User: The target is a SnoaL-like domain-containing protein from Actinomycetes: MKPTNEDTVEISRALALWAHIMDDHELDRLGECLTEDAVWDGSVFGGDPVVGLDAIAAFMNAPGHAKAHHTTNIVVSEGPGDEARARSKGLSLLEGGTVASVVYADDLRRTDDGWRISRRVIHLTWPHRF

The starting nanobody, numbered sequentially along its chain, is: EVQLVESGGGVVQPGGSLRLSCAASGFTVSKNTMYWYRQAAGIERELIASIEPYGNIGYVDSVKGRFTISRDNSENTMYLQMNSLRAEDTGLYYCARLGGEDGFPANFYARFKLYWGQGTLVTVSS

Computed backbone of the complex, before any changes:
């Protein structure tokens, strides 16, 4: 579907909300930005995609994640059927003061309570990029 | 125990070809982001090629069209086919894995560190 301006604002809010939930350790709120069946695909860092809210919350509760997450450069576009797509940058502050940048390639589904991320694929851009 | 062992370096004339290998143990190459870097004398290591778990491949402009990264899952080995070699391709070639030393399964966001091989020397000379 082609997102309206209002859809774009809502989708952008969901992407930003995820970063706050992660950084504030409010993982019981993940359902406010993710669908129940969401897929979190960070396989670029090794391992398999994480499927479902409970599994994603458990994964995000583990040690070793970035110290701060920032969602920037959000571009919302048309997706198939009732879905939309978004591409954004994840700017992360890591242990020891290192900065990393990734691309989030998101599929979003409209629910009764608003837009939610149904699938996120992470791509690398920095520090190991061309 | 994680190990990366590069091989296939040597001396070759300009215009020649070499195939580098990166044999891995202790992890699965196809499930990890893998890199080739090179280092000429007096210069910092340069990222030259990358391959991601689902097949996304990248090259630095200076090698694009001449070098090909690939992998063989049955041998758990990554390759760099280097064609049309030039004098400026001379250097120490390293393979690397994203995710640092441990790549722990419970840590999906492994740190943006690289685990390095020992390097294999490529010399392109007349």
């Amino acid at each position: 579907m082609k997102p309206t301006n209002e859809d774009t604002v809502e989708i952008s809010r969901a992407l930003a909300l995820w970063a706050h939930i992660m950084d504030d350790h409010e993982l019981d709120r993940l359902g406010e930005c993710l669908t129940e069946d969401a897929v979190w695909d960070g396989s670029v860092f090794g391992g398999d995609p994480v499927v479902g809210l409970d599994a994603i919350a458990a994964f995000m509760n583990a040690p070793g994640h970035a110290k701060a997450h920032h969602t920037t450069n959000i571009v919302v576009s048309e997706g198939p059927g009732d879905e939309a797509r978004a591409r954004s940058k994840g700017l992360s502050l890591l242990e020891g003061g290192t900065v990393a940048s990734v691309v989030y390639a998101d599929d979003l589904r409209r629910t009764d309570d608003g837009w939610r991320i149904s699938r996120r694929v992470i791509h690398l851009t920095w520090p190991h990029r061309f | 125990e994680v190990q990366l062992v590069e091989s296939g370096g040597g001396v070759v004339q300009p215009g020649g070809s070499l195939r580098l290998s990166c044999a891995a143990s202790g992890f699965t190459v196809s499930k990890n982001t893998m890199y080739w870097y090179r280092q000429a004398a007096g210069i910092e290591r340069e990222l030259i090629a990358s391959i991601e778990p689902y097949g996304n491949i990248g090259y630095v402009d200076s090698v694009k069209g001449r070098f090909t990264i690939s992998r063989d899952n049955s041998e758990n080995t990554m390759y760099l086919q280097m064609n049309s070699l030039r004098a400026e391709d001379t250097g120490l070639y390293y393979c690397a894995r994203l995710g640092g030393e441990d790549g722990f399964p419970a840590n999906f966001y492994a740190r943006f560190k690289l685990y390095w091989g020992q390097g294999t020397l490529v010399t392109v000379s007349s």

All structures and binding changes here come from prediction, not measurement.

What does p.Gly100Pro do in the binder's CDR3?

Advisor: Gly100 has no steady target contact. With proline, computed binding stays about level, so the starting design is kept. Pro100 only grazes target Phe45, apparently adding little.

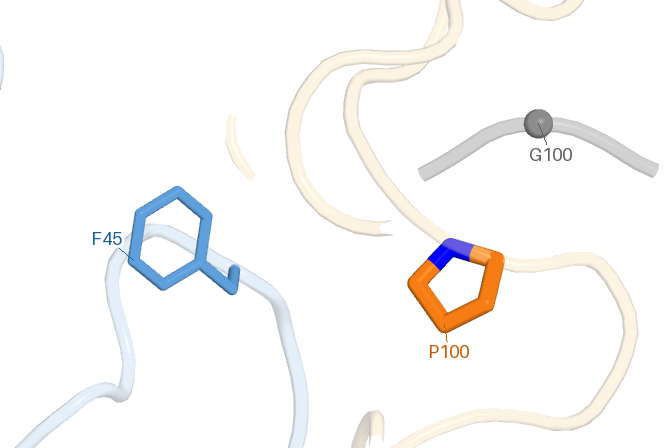
The p.Gly100Pro site near target Phe45, with the old residue gray, the new one orange and target residues blue. Dashes in these pictures mark polar contacts in a single prediction; the description keeps to bonds found in a majority of the models.

User: What about p.Phe108Asp, also in CDR3?

Advisor: Phe108 makes no lasting contact with the target. Computed binding goes up, making this the best design so far. Asp108 packs against target His65 and Ala66 and hydrogen-bonds to His69 and the backbones of Gly64 and Ala66. A small polar residue probably suits these histidines and backbone groups better than a bulky ring.

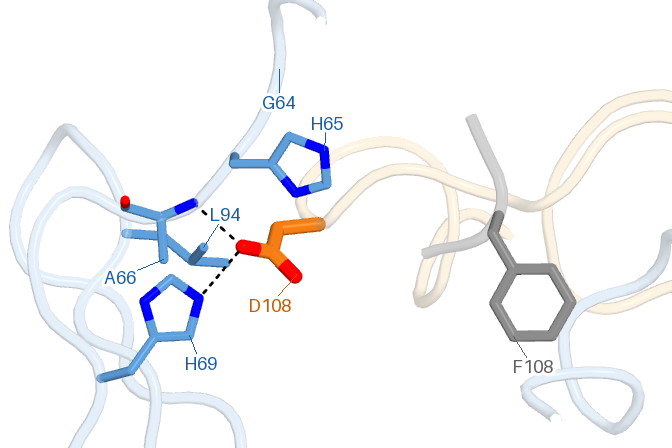
The p.Phe108Asp substitution beside target Gly64, His65, Ala66 and His69.

User: Keeping Asp108, how does p.Tyr59Met fare?

Advisor: Tyr59, in CDR2, just brushes target Phe130. Methionine sends computed binding down, so tyrosine stays. Met59 brushes the same residue, while binder Gly100 loses a backbone hydrogen bond to target Phe45. The local contacts don't explain the drop.

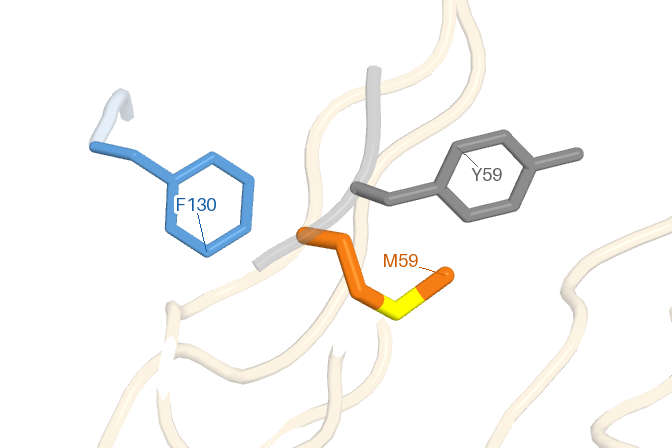
The p.Tyr59Met substitution beside target Phe130.

User: And p.Ser50Ile + p.Gly58Ile?

Advisor: Both CDR2 residues lightly touch target Phe130. Computed binding goes down sharply, and the pair is dropped. The binder can no longer be placed reliably. Two branched side chains may crowd this spot, though neither can be blamed individually.

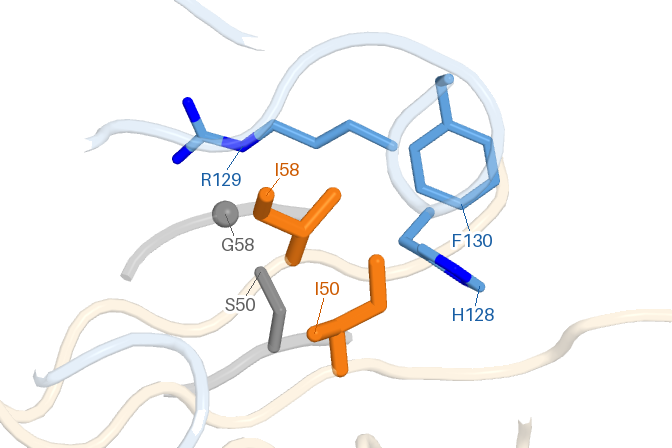
The p.Ser50Ile + p.Gly58Ile sites with target His128, Arg129 and Phe130.

User: What happens with p.Leu98Gly?

Advisor: Leu98, in CDR3, rests against target Phe45 and Leu124. Without it, computed binding goes far down, so leucine is retained. No dependable bound arrangement emerges. Glycine probably leaves a gap between hydrophobic surfaces and may loosen the loop.

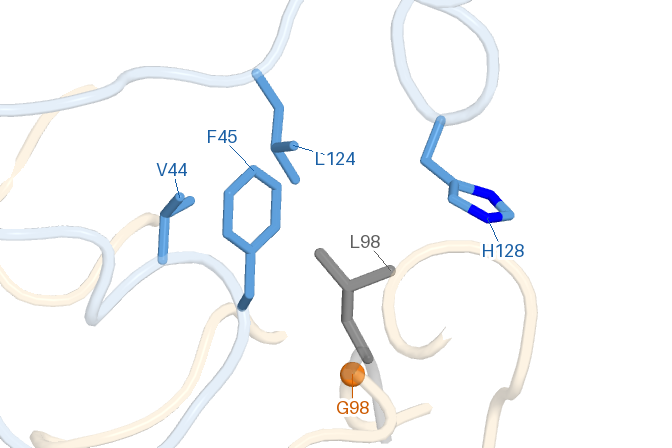
The p.Leu98Gly site with target Val44, Phe45, Leu124 and His128.

User: How about p.Phe112Leu?

Advisor: Phe112, in CDR3, contacts target Phe45, Ala100, Val102 and His128. Computed binding is essentially unchanged, and the best design so far keeps phenylalanine. Leu112 retains only Phe45, but the binder shifts, bringing its Leu47 and Ser50 against target Trp126. Those contacts may offset the losses.

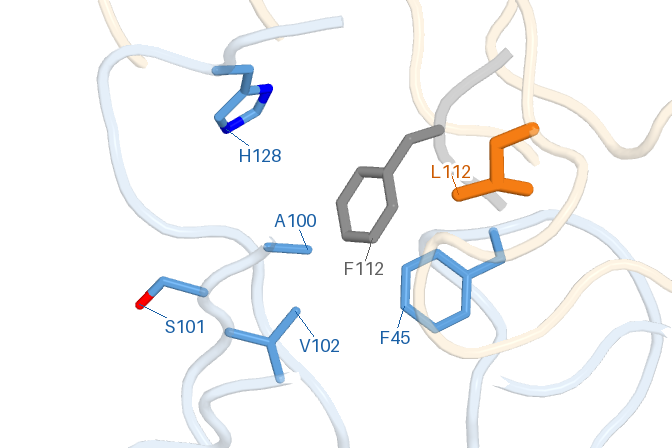
The p.Phe112Leu substitution among target Phe45, Ala100, Val102 and His128.

User: What does p.Arg111Ala do?

Advisor: Arg111, in CDR3, lies against target Trp40 and Phe45. Alanine takes computed binding down and is not kept. Ala111 reaches only Phe45, and binder Tyr109 loses its hydrogen bond to the backbone of target Glu95. Arginine's length probably helps cover the two aromatic rings.

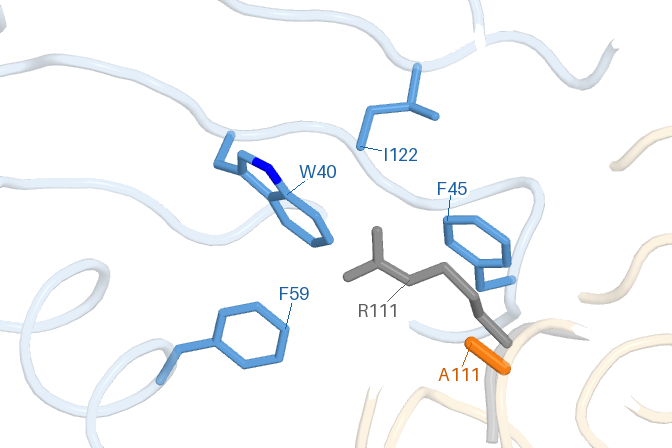
The p.Arg111Ala substitution near target Trp40, Phe45 and Phe59.

User: And p.Gly100Tyr + p.Glu101Ser?

Advisor: In CDR3, Gly100 shares a backbone hydrogen bond with target Phe45, and Glu101 skims target Gly47. Computed binding goes down steeply, so neither substitution carries forward. There is no trustworthy model of this complex. Tyrosine's bulk or the lost charge could disturb the loop, but their effects can't be separated.

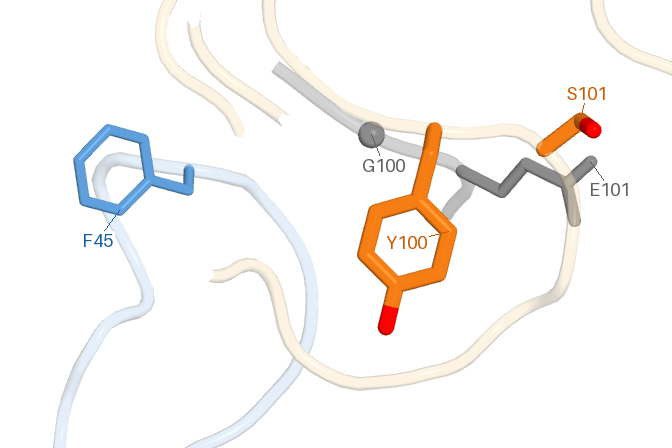
The p.Gly100Tyr + p.Glu101Ser sites near target Phe45.

User: What about p.Asn56Tyr?

Advisor: Asn56, in CDR2, scarcely reaches target Arg129. Here computed binding goes up, giving a new best design so far. Tyr56 packs against that arginine, plausibly because an aromatic face suits its flat, positively charged group. The gain comes despite binder Gly100 losing its hydrogen bond to target Phe45.

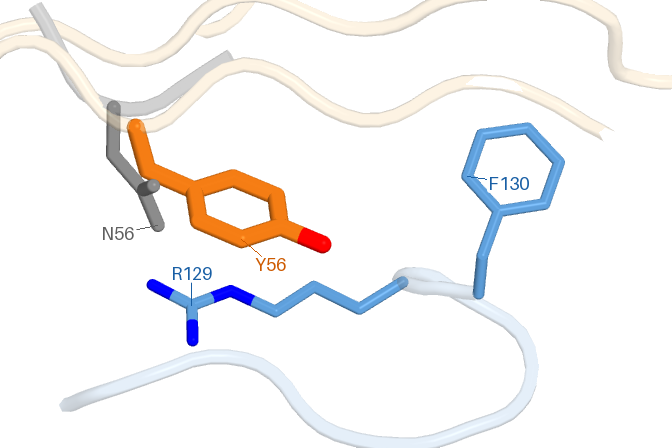
The p.Asn56Tyr substitution beside target Arg129 and Phe130.

User: With Tyr56 and Asp108 in the binder, what does p.Gly100Pro + p.Pro105Tyr do?

Advisor: In CDR3, Gly100 now lacks a steady partner, and Pro105 only grazes target Phe59. The pair moves computed binding up, and both join the best design so far.

Pro100 merely brushes target Phe45. Tyr105 hydrogen-bonds to the backbones of target Trp40, Gly42 and Asp48 and packs against Gly42, Phe45, Gly47 and Phe59. Binder Phe104 also gains contact with target Ala62. Tyrosine, offering both a ring and a hydroxyl, seems the likelier contributor, since Pro100 alone was neutral in the starting design, but no design isolates it.

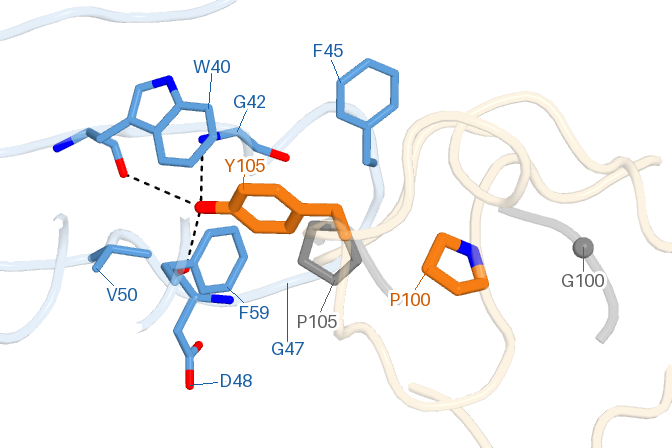
The p.Gly100Pro + p.Pro105Tyr sites with target Trp40, Gly42, Phe45, Asp48 and Phe59.

User: How does p.Pro53Gln fare on that design?

Advisor: Pro53, in CDR2, sits against target Val44. Computed binding goes down, so proline stays. Gln53 touches Val44 and hydrogen-bonds to target Ser43, but the binder shifts: its Tyr54 leaves Ser43, and its Tyr105 loses the bond to target Gly42. The new hydrogen bond apparently doesn't repay the disturbed fit.

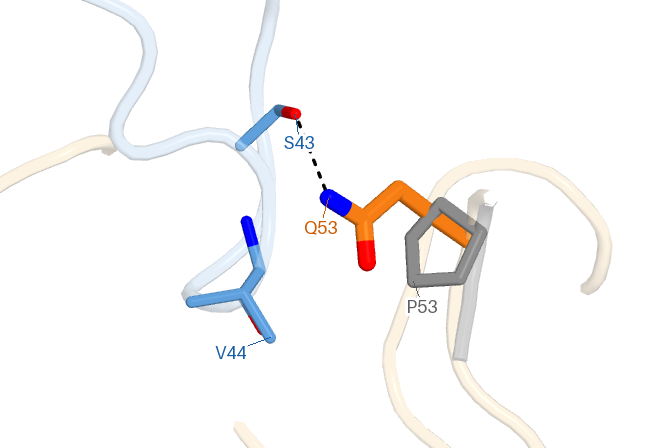
The p.Pro53Gln substitution beside target Ser43 and Val44.

User: What about p.Phe104Trp?

Advisor: Phe104, in CDR3, nestles against target Phe59 and Ala62. Tryptophan drives computed binding far down and is discarded. Trp104 contacts target Gly64 instead, while binder Tyr105 loses its hydrogen bonds to target Gly42 and Asp48. The larger ring probably fits poorly and unsettles its neighbor.

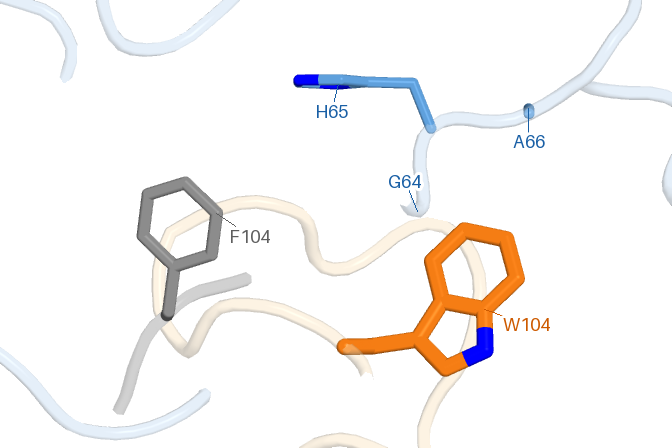
The p.Phe104Trp substitution near target Gly64, His65 and Ala66.

User: And p.Pro53Glu?

Advisor: This replaces the proline resting on target Val44. Computed binding goes down by a wide margin, and proline is kept. The binder's placement is too uncertain to read contacts. Losing proline's rigidity may matter, perhaps compounded by a negative charge near target Asp41.

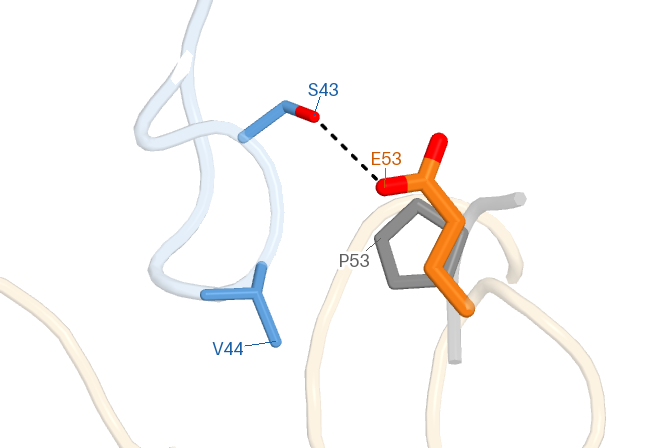
The p.Pro53Glu substitution beside target Ser43 and Val44.

User: What does p.Phe104Val do?

Advisor: It removes the ring that meets target Phe59 and Ala62. Computed binding goes down heavily, so phenylalanine remains. Val104 finds no steady contact, the binder shifts, and its Tyr105 comes away from target Gly42 and Phe45. Together with the tryptophan result, this suggests the site needs phenylalanine's particular size and shape.

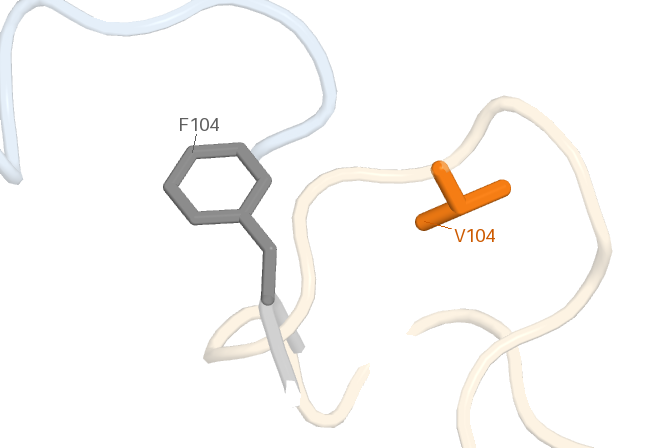
The p.Phe104Val site, with no target residue near enough to be drawn.

User: How about p.Pro53Trp?

Advisor: Again, the proline's partner is target Val44. With tryptophan, computed binding goes a long way down, and the substitution is set aside. No reliable complex is predicted. As with glutamine and glutamate, a larger residue probably can't reproduce proline's compact fit or its hold on the loop.

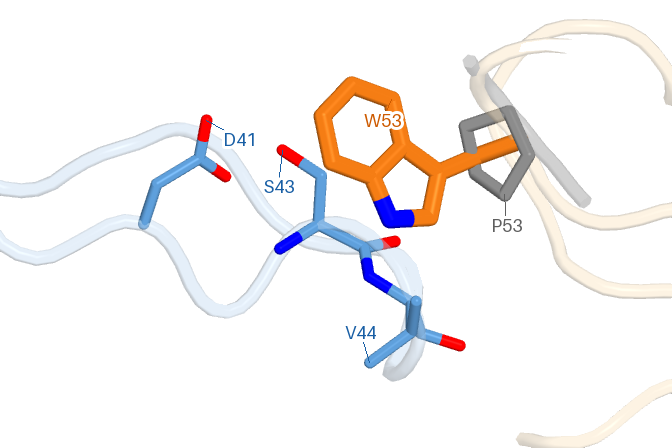
The p.Pro53Trp substitution near target Asp41, Ser43 and Val44.

User: Which design is best overall?

Advisor: The one carrying p.Asn56Tyr + p.Gly100Pro + p.Pro105Tyr + p.Phe108Asp, whose computed binding is far above that of the start: EVQLVESGGGVVQPGGSLRLSCAASGFTVSKNTMYWYRQAAGIERELIASIEPYGYIGYVDSVKGRFTISRDNSENTMYLQMNSLRAEDTGLYYCARLGPEDGFYANDYARFKLYWGQGTLVTVSS

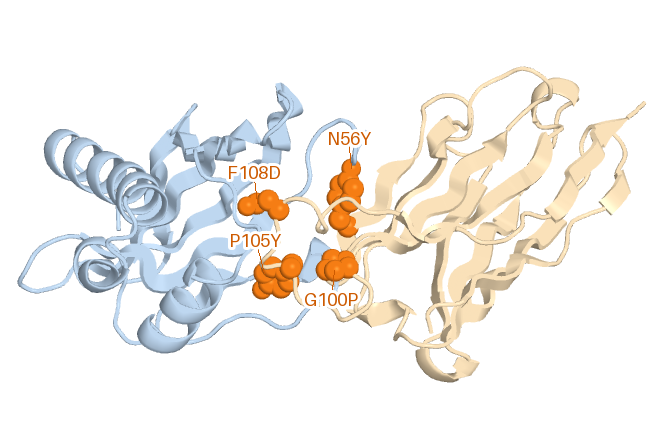
The whole final complex, with the target pale blue, the binder pale orange and side chains that differ from the start as orange spheres.

User: What does this target want from a binder?

Advisor: The predictions favor a CDR3 that covers the hydrophobic surface around target Phe45 and Phe59 while hydrogen-bonding to nearby backbone. On the binder, that means leucine at 98, phenylalanine at 104, tyrosine at 105 (seen only alongside Pro100) and a long arginine at 111, plus a small polar aspartate at 108 facing target His65. In CDR2, they favor compact Pro53 against target Val44 and aromatic Tyr56 against target Arg129. Binder position 112 tolerates phenylalanine or leucine, and 100 glycine or proline.

They disfavor trimming binder Leu98 or Arg111, resizing Phe104, putting larger residues at 53 or methionine at 59, and introducing the Ile50 and Ile58 or Tyr100 and Ser101 pairs.